Side-chain changes in an antibody Fv modeled against an anti-sigma factor antagonist

A tryptophan at the end of a helix is the most distinctive residue of this site on an anti-sigma factor antagonist from Nocardioidaceae. Beside it lie two loops bearing acidic side chains. All structures here are models, and every effect on binding is predicted from them rather than measured.

Target sequence, possibly a single domain: MSLPHISRSEHGDTIVLRPVGEFDLSNLDLLRSTFLEAATPETSRIVIDLSGTTFVDSMAIGTMLGVARRANGWGGWVRLVGPRPNVRRVLHLTGLDKVFAMYDTVDQAVMHVQT

Starting Fv: VH: QVQLQQSDAELVKPGASVKISCKASGYTFTSYRMHWVKQKPEQGLEWIGYIYTDNGSTKYNEKFKGKATLTADKSSSTAYMQLNSLTSEDSAVYFCKMSGPGYWGQGTTLTVSS VL: DIVMTQSQKFMSTSLGNRVSVTCKASQNVEKYVAWFQQKPGQSPKTLIYSNNRRVSGVPDRFTGSGSGTDFTLTINNVQSEDLAEYFCQQLKGKVPTFGGGTKLEIK

Predicted structure:
Amino acid sequence: MSLPHISRSEHGDTIVLRPVGEFDLSNLDLLRSTFLEAATPETSRIVIDLSGTTFVDSMAIGTMLGVARRANGWGGWVRLVGPRPNVRRVLHLTGLDKVFAMYDTVDQAVMHVQT
Amino acid sequence: QVQLQQSDAELVKPGASVKISCKASGYTFTSYRMHWVKQKPEQGLEWIGYIYTDNGSTKYNEKFKGKATLTADKSSSTAYMQLNSLTSEDSAVYFCKMSGPGYWGQGTTLTVSS
Amino acid sequence: DIVMTQSQKFMSTSLGNRVSVTCKASQNVEKYVAWFQQKPGQSPKTLIYSNNRRVSGVPDRFTGSGSGTDFTLTINNVQSEDLAEYFCQQLKGKVPTFGGGTKLEIK
């Protein structure tokens, strides 16, 4: 069983964060440090690629909201990519499916192309 | 290698308008914001605003709303700043700057003289 | 707007010395300060961002420090090519504002 991890890549002013695995209280410090460090005045466009994320709890959700608030303060945004059915349900139950634009691919999120 | 090549110095009369260009090369133009900065001797640097070169969204320092208009042309990888209703207070060097810890253009000197 | 104050407008030093350029913000700007170098007749060059992160290619004798409201650019082992004006900038506020600059002379 692989350990949860977060990969980061840069696409100009856009940061792509790809959390892989399960995220809950046991690894919240990793999530917070990686996500909040990504949101800066110079990198305020954030894509969170959830395609490898198998579980999130309410604390992980709160971290995503915190990143969005910081990014919006600098005129940026946070966009979500590829949440699996269980994560999508959590996003729906928490109302975040109405807060965040969601996309099938990272390229679509960067370009703001929706069907 | 990243380069931001700005248009030549301008000498203009009060009340005129000017459009300064900033042609980018050596990177993906649409992936970075373009900032504009004013520098007057003895008064230092002022941020004018930025443009998202992919979709044209802008943000302005309130001091420059109505004075400056930022645009971008993706097909030529060129950002523009238009300055309207020029006065002697607009005489300065104007820089474009790529976002992030990025590169600066060489500057365009604007002189507004009667 | 957040005011950035560089209280020393001029500094003079000798080759090999250590100098410190200071900058004070009128409000807490966390770590969101950048430092620029502008040599005579040239455009500014970014040296430091996010308080203490050097831009690629900037010599390690340039270091940034501080947090909140008090920030310092330190130049160790000053070289003749360091003759320039140095500016701080905060990026926390909605309007990124610059300090007034500090001119460094090399004797």
């Amino acid at each position: 069983m692989s350990l949860p991890h977060i990969s980061r890549s840069e696409h100009g002013d856009t940061i792509v964060l790809r959390p892989v695995g399960e995220f809950d209280l046991s690894n919240l410090d990793l999530l917070r440090s990686t996500f909040l460090e990504a949101a800066t005045p110079e990198t305020s466009r954030i894509v969170i690629d959830l395609s490898g994320t198998t579980f999130v709890d309410s604390m992980a959700i709160g971290t995503m909201l915190g990143v969005a608030r910081r990014a919006n303060g600098w005129g940026g945004w946070v966009r979500l990519v590829g949440p699996r059915p269980n994560v999508r349900r959590v996003l729906h139950l928490t109302g975040l499916d109405k807060v965040f634009a969601m996309y099938d691919t990272v390229d679509q999120a960067v370009m703001h192309v929706q069907t | 290698q990243v380069q931001l090549q700005q248009s030549d110095a301008e000498l203009v009369k009060p009340g005129a308008s000017v459009k300064i260009s900033c042609k980018a090369s050596g990177y993906t133009f649409t992936s970075y914001r373009m900032h504009w900065v004013k520098q007057k001797p003895e008064q230092g640097l002022e941020w004018i605003g930025y443009i998202y070169t992919d979709n044209g969204s802008t943000k302005y320092n309130e001091k420059f709303k109505g004075k400056a208009t930022l645009t971008a042309d993706k097909s030529s990888s060129t950002a523009y700043m238009q300055l309207n209703s020029l006065t002697s207070e607009d005489s300065a060097v104007y820089f474009c700057k790529m976002s992030g810890p990025g590169y600066w253009g060489q500057g365009t000197t604007l002189t507004v003289s009667s | 707007d957040i005011v950035m104050t560089q209280s020393q407008k001029f500094m003079s030093t000798s080759l090999g010395n250590r100098v410190s350029v200071t900058c004070k913000a009128s409000q807490n700007v966390e770590k969101y300060v950048a430092w620029f170098q502008q040599k005579p007749g040239q455009s500014p060059k970014t040296l430091i961002y996010s308080n203490n992160r050097r831009v690629s290619g900037v010599p390690d004798r340039f270091t940034g420090s501080g947090s909140g409201t008090d920030f310092t650019l330190t130049i160790n082992n000053v070289q003749s090519e360091d003759l320039a004006e140095y500016f701080c900038q905060q990026l926390k506020g909605k309007v990124p504002t610059f300090g007034g600059g500090t001119k460094l002379e090399i004797k």

Binder residues are marked HC (heavy chain) or LC (light chain) and numbered sequentially along each chain; unmarked residues belong to the target. Initially, HC CDR-H1 meets the Gly12–Asp13 loop, CDR-H2 reaches Arg45, and the light chain covers Thr40, Pro41 and Trp74. Each mutant is made from and compared with the reference, the best design up to that point.

LC K92Y changes a CDR-L3 lysine whose only contact is a backbone hydrogen bond to Trp74. In short, much better binding is predicted, and the mutant becomes the reference. LC Tyr92 keeps that bond and also packs against Trp74, while neighboring LC Leu91 loses its own backbone bond to the tryptophan. An aromatic ring probably covers the indole better than a flexible, charged chain does.

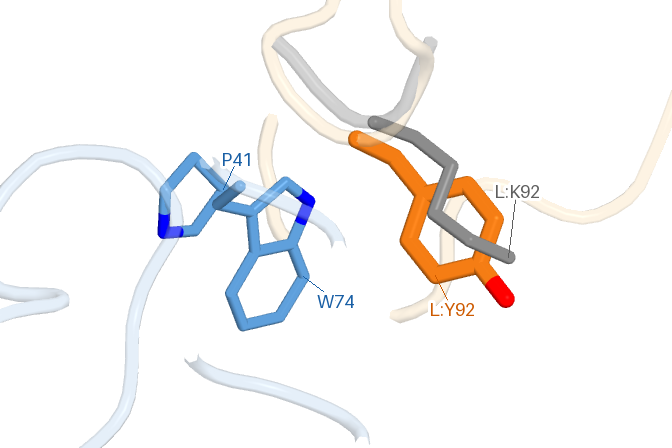
LC K92Y beside Pro41 and Trp74, with the old side chain gray, the new one orange and target residues blue. In every panel, a dashed line is a polar contact in that particular model; a bond that most other predictions lack is treated as absent in the text.

HC G100Y/P101K alters CDR-H3, where the glycine makes a backbone hydrogen bond to Glu42 and the proline has no lasting contact. The computed verdict is an improved binder, and both changes are kept. HC Tyr100 retains the backbone bond, hydrogen-bonds to Arg8 and Glu10, and lies against Glu10, Asp13, Glu42 and Thr43. HC Lys101 forms a salt bridge with Glu10. Filling space and complementing an acidic surface may both help, though this mutant cannot separate them.

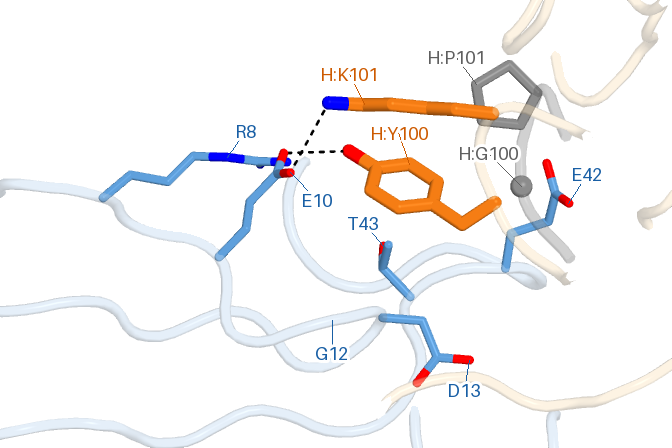
HC G100Y/P101K with Arg8, Glu10, Asp13, Glu42 and Thr43.

HC D54V replaces the CDR-H2 aspartate that forms a salt bridge with Arg45. Predicted target engagement is reduced relative to the reference. The valine rests against Met111, but the bridge is gone, as are the HC Tyr52–Ser44 and HC Tyr100–Arg8 hydrogen bonds and the LC Lys31–Glu37 salt bridge. A small hydrophobic contact apparently does not repay the lost charge pair.

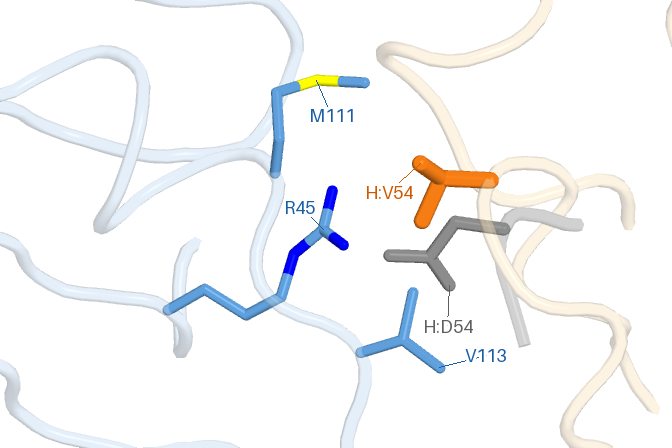
HC D54V with Arg45, Met111 and Val113.

HC R33Y with LC L91Y changes two central residues. The CDR-H1 arginine binds Asp13 through a salt bridge and a backbone hydrogen bond, and also bonds to the backbone of Pro41 and Glu42; the CDR-L3 leucine packs against those same two residues. In predicted binding, the reference has a large advantage. The mutant yields no reliable model of the complex. Two rings may crowd the loop, but neither change can be blamed individually.

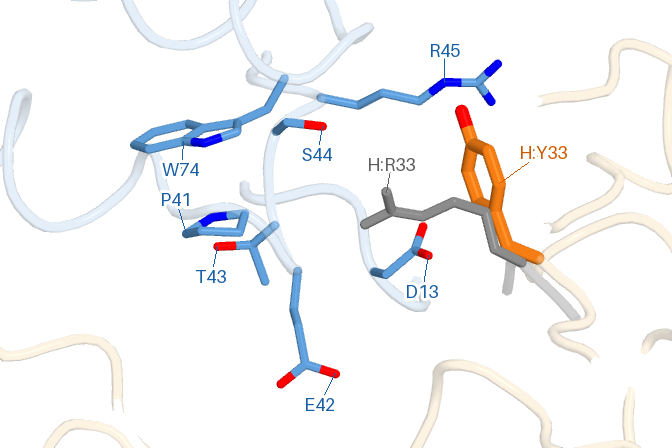
HC R33Y, overlaid on the earlier design's pose, with Asp13, Pro41, Glu42 and Trp74.

HC K101R exchanges the lysine paired with Glu10 for another cation. It probably impairs binding, according to the models, and is not kept. The arginine only grazes Glu42, and HC Tyr100 loses its contacts with Arg8, Glu10 and Asp13. Charge alone seems insufficient: the larger guanidinium group may not fit where the lysine amine sits.

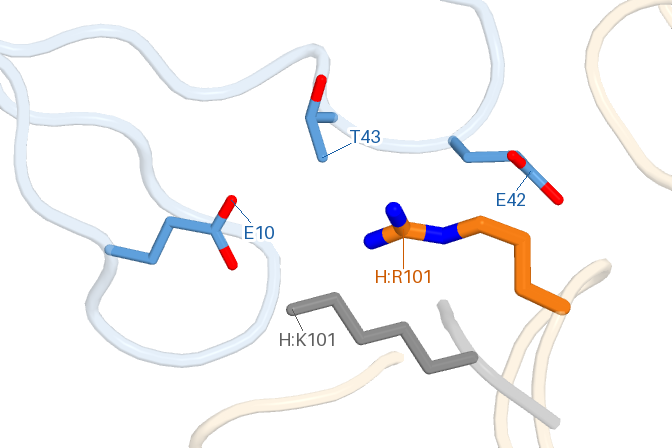
HC K101R with Glu10, Glu42 and Thr43.

HC S31A with LC Y32P changes a serine whose backbone bonds to that of Asp13, and a CDR-L1 tyrosine that lies against Thr40, Pro41 and Trp74 and hydrogen-bonds to Arg70. In brief, worse binding is expected. The alanine preserves the backbone bond, whereas the proline scarcely reaches Thr40. The LC Glu30–Arg70 salt bridge is lost, and contacts around Glu42 rearrange, with HC His35 joining in. The missing ring is the likelier cause, although the changes are not separated here.

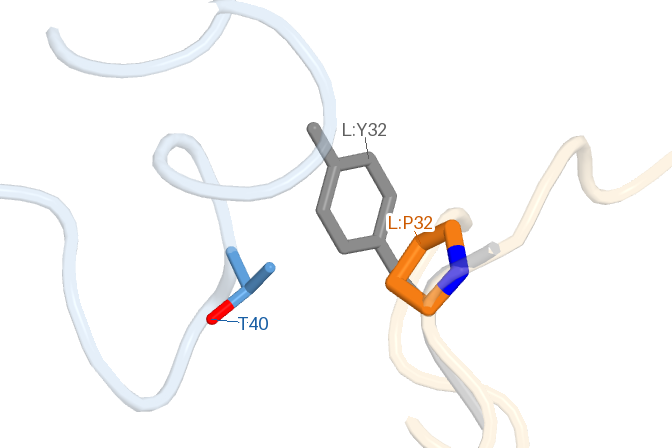
LC Y32P near Thr40, with the old binder overlaid on the new pose.

HC D54E with LC Y32R lengthens the acid paired with Arg45 and replaces the tyrosine spanning Thr40, Pro41, Arg70 and Trp74. The predicted verdict is a severely impaired binder. No dependable pose emerges, so there are no new contacts to interpret. An arginine facing Arg70 could be repelled, but the glutamate may also contribute.

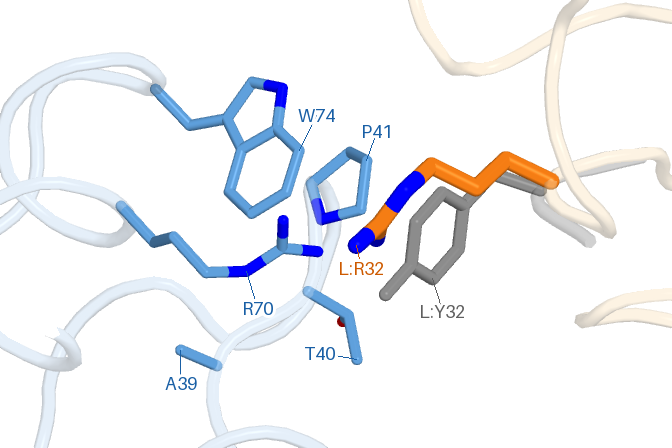
LC Y32R, overlaid on the earlier design's pose, with Thr40, Pro41, Arg70 and Trp74.

HC R33K shortens the cation that links Asp13 to Pro41 and Glu42. Modeled engagement is comparable to that of the reference, which stays. Lysine holds both interactions with Asp13 and the bond to the Glu42 backbone, giving up the Pro41 bond and the packing on Glu42. A flexible, positively charged hydrogen-bond donor evidently does much of the arginine's job.

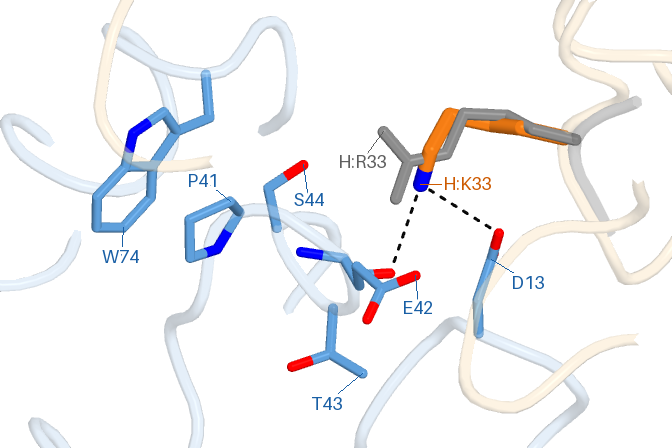
HC R33K with Asp13, Pro41, Glu42 and Trp74.

LC Y32G removes the side chain that contacts Thr40, Pro41, Arg70 and Trp74. The binding prediction favors the reference by a wide margin. Glycine makes no persistent contact, and LC Tyr92 loses its backbone bond to Trp74; new packing by HC Ser99 on Asp13 and HC Tyr100 on Ile15 does not compensate. This single change isolates the position and suggests that the tyrosine anchors the light chain.

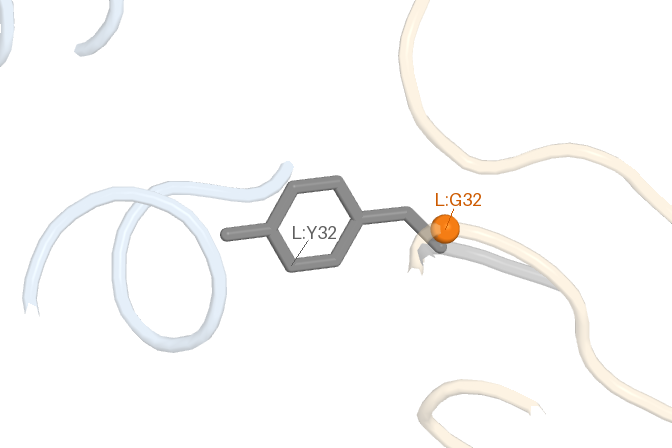
LC Y32G, with the old binder overlaid on the new pose and no target residue near enough to draw.

HC R33W with LC L91H replaces the arginine bridging Asp13 and the Pro41–Glu42 backbone, together with the leucine resting on Pro41 and Glu42. The pair is predicted to impair binding greatly. The complex cannot be modeled with confidence. As with the two tyrosines, rigid rings may suit this space poorly, but the contribution of each remains unknown.

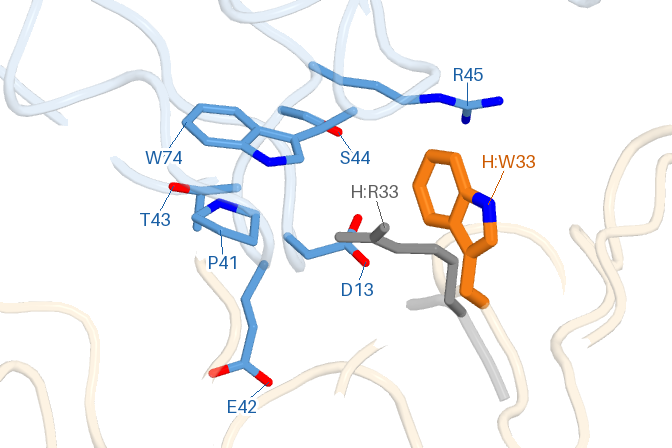
HC R33W, overlaid on the earlier design's pose, with Asp13, Pro41, Glu42 and Trp74.

HC Y52R with LC Y49S/R53K changes a CDR-H2 tyrosine that hydrogen-bonds to Ser44 and packs against Arg45, a framework tyrosine that brushes Glu42, and a CDR-L2 arginine with no stable contact. The short answer is better predicted binding, and all three changes enter the reference. HC Arg52 keeps both contacts and adds a bond to the Gly75 backbone, despite bringing like charge close to Arg45. LC Ser49 still only brushes Glu42, and LC Lys53 stays clear of the target. The added bond may help, but the gain cannot be assigned to one change.

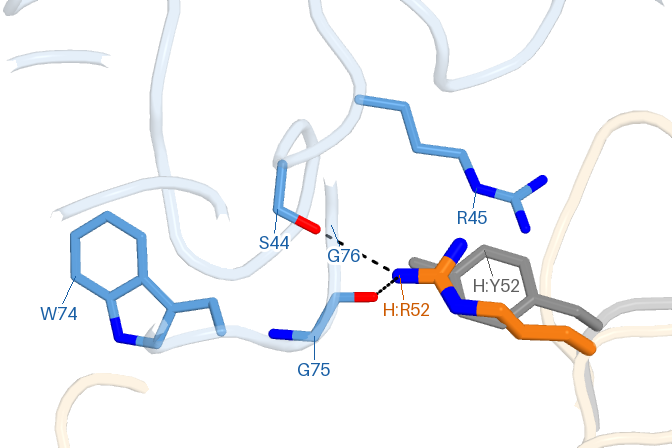
HC Y52R with Ser44, Arg45, Trp74 and Gly75.

HC R33K recurs in this new background, where the arginine has a salt bridge to Asp13 and bonds to the Pro41 and Glu42 backbone. The computed verdict is an equivalent binder, and arginine stays. Here lysine bonds to the Pro41 backbone and, through its own backbone, to Asp13, without the salt bridge. The position appears to tolerate more than one arrangement of polar contacts.

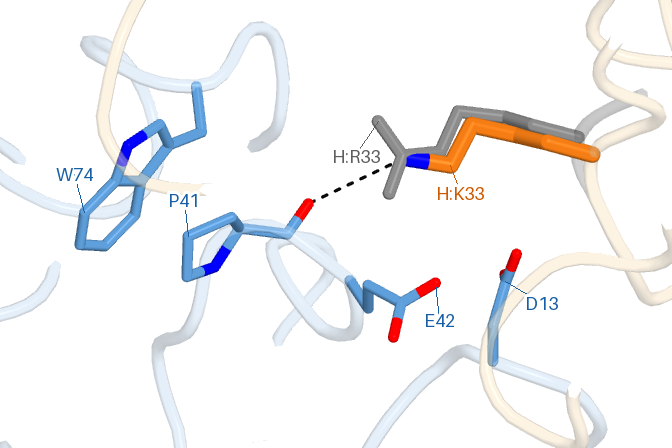
HC R33K with Asp13, Pro41, Glu42 and Trp74.

HC Y100T shrinks the residue that hydrogen-bonds to Glu10 and lies across Glu10, Asp13, Glu42 and Thr43. Engagement is predicted to fall below that of the reference. Threonine keeps the backbone bond and packing at Glu42 and hydrogen-bonds to Asp13, but no longer reaches Glu10 or Thr43. The ring's broad coverage therefore seems to matter in its own right.

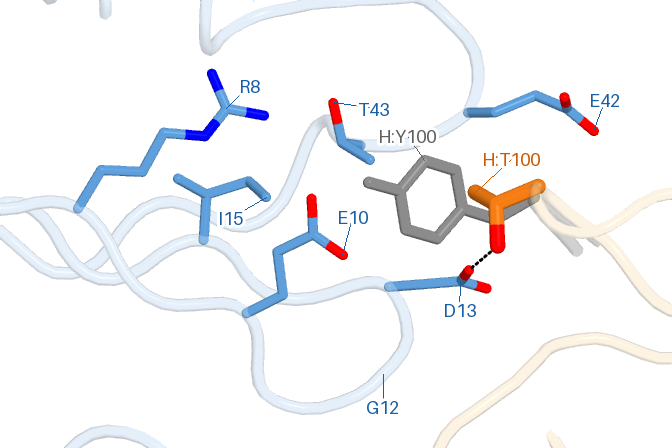
HC Y100T with Glu10, Asp13, Glu42 and Thr43.

LC N52S changes a CDR-L2 asparagine that has no sustained contact with the target. Mutant and reference tie in predicted binding, so the change is dropped. Serine makes no contact either, as fits a position outside the interface.

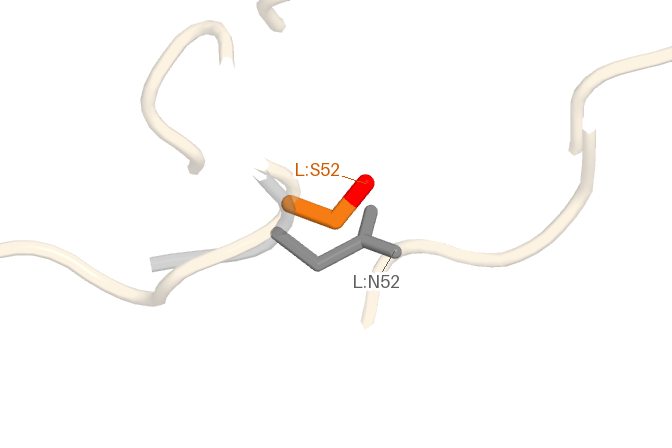
LC N52S, with no target residue near enough to draw.

HC R52Q neutralizes the arginine that bonds to Ser44 and the Gly75 backbone and packs against Arg45. It probably makes no difference to modeled binding, and the reference stands. Glutamine packs against Arg45 and hydrogen-bonds to it. Meanwhile HC Arg33 trades its Asp13 salt bridge for bonds to Ser44 and the backbone of Trp74 and Gly75. Relief of repulsion may offset the lost contacts; positive charge does not appear necessary here.

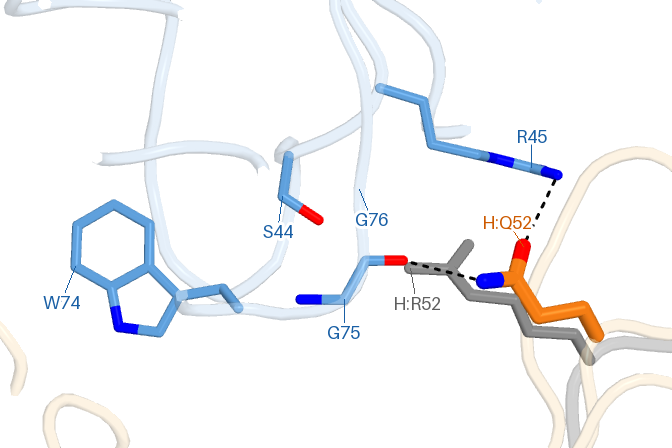
HC R52Q with Ser44, Arg45, Trp74 and Gly75.

LC L91E puts an acid in place of the leucine lying against Pro41 and Glu42. In short, far worse binding is expected. Glutamate occupies the same spot but brings its charge close to Glu42. HC Tyr100 loses its backbone bond to Glu42, and LC Tyr92 no longer packs against Trp74. Repulsion and the cost of partly burying a carboxylate plausibly unsettle both neighbors.

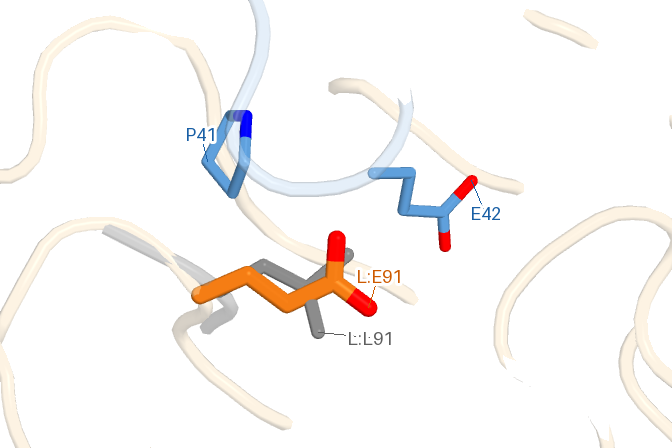
LC L91E with Pro41 and Glu42.

LC N51S/N52S changes two CDR-L2 asparagines, the first just touching Glu37 and the second making no regular contact. The predicted verdict is an equivalent binder, and neither change is kept. Neither serine engages the target, which suggests that the faint Glu37 contact contributes little.

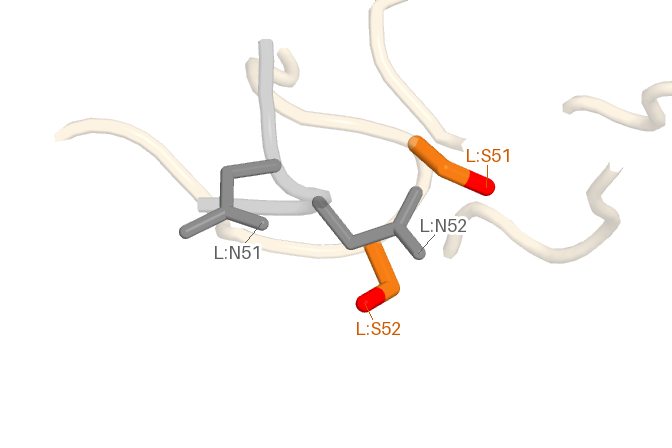
LC N51S/N52S, with the old binder overlaid on the new pose and no target residue near enough to draw.

The best design overall carries HC Y52R/G100Y/P101K and LC Y49S/R53K/K92Y. Its interface is modeled with confidence, and it is predicted to bind far better than the starting Fv.

Final Fv: VH: QVQLQQSDAELVKPGASVKISCKASGYTFTSYRMHWVKQKPEQGLEWIGYIRTDNGSTKYNEKFKGKATLTADKSSSTAYMQLNSLTSEDSAVYFCKMSYKGYWGQGTTLTVSS VL: DIVMTQSQKFMSTSLGNRVSVTCKASQNVEKYVAWFQQKPGQSPKTLISSNNKRVSGVPDRFTGSGSGTDFTLTINNVQSEDLAEYFCQQLYGKVPTFGGGTKLEIK

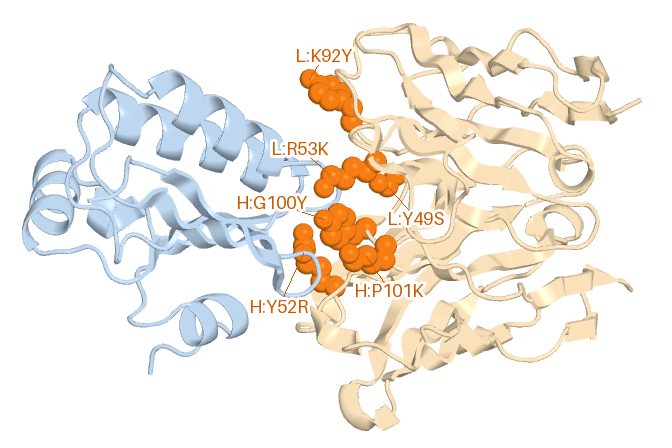
The final complex, with the target pale blue, the binder pale orange and side chains that differ from the start as orange spheres.

The predictions favor aromatic cover around Trp74: LC Tyr92 against the indole, and LC Tyr32 spanning Thr40, Pro41 and Trp74 while bonding to Arg70. Between the chains, they favor an uncharged, hydrophobic LC Leu91 on Pro41 and Glu42, with arginine or lysine at HC 33 linking that loop to Asp13. The acidic patch around Glu10 is best served by a broad tyrosine at HC 100 and by lysine, rather than arginine, at HC 101. Near Arg45 they favor aspartate at HC 54 and a long polar side chain, arginine or glutamine, at HC 52. Serine and asparagine appear interchangeable at LC 51 and 52. The models argue against shrinking the tyrosines at LC 32 or HC 100, placing an acid beside Glu42 at LC 91, trading the Arg45 salt bridge for a small hydrophobe, or introducing rings at HC 33 and LC 91 together.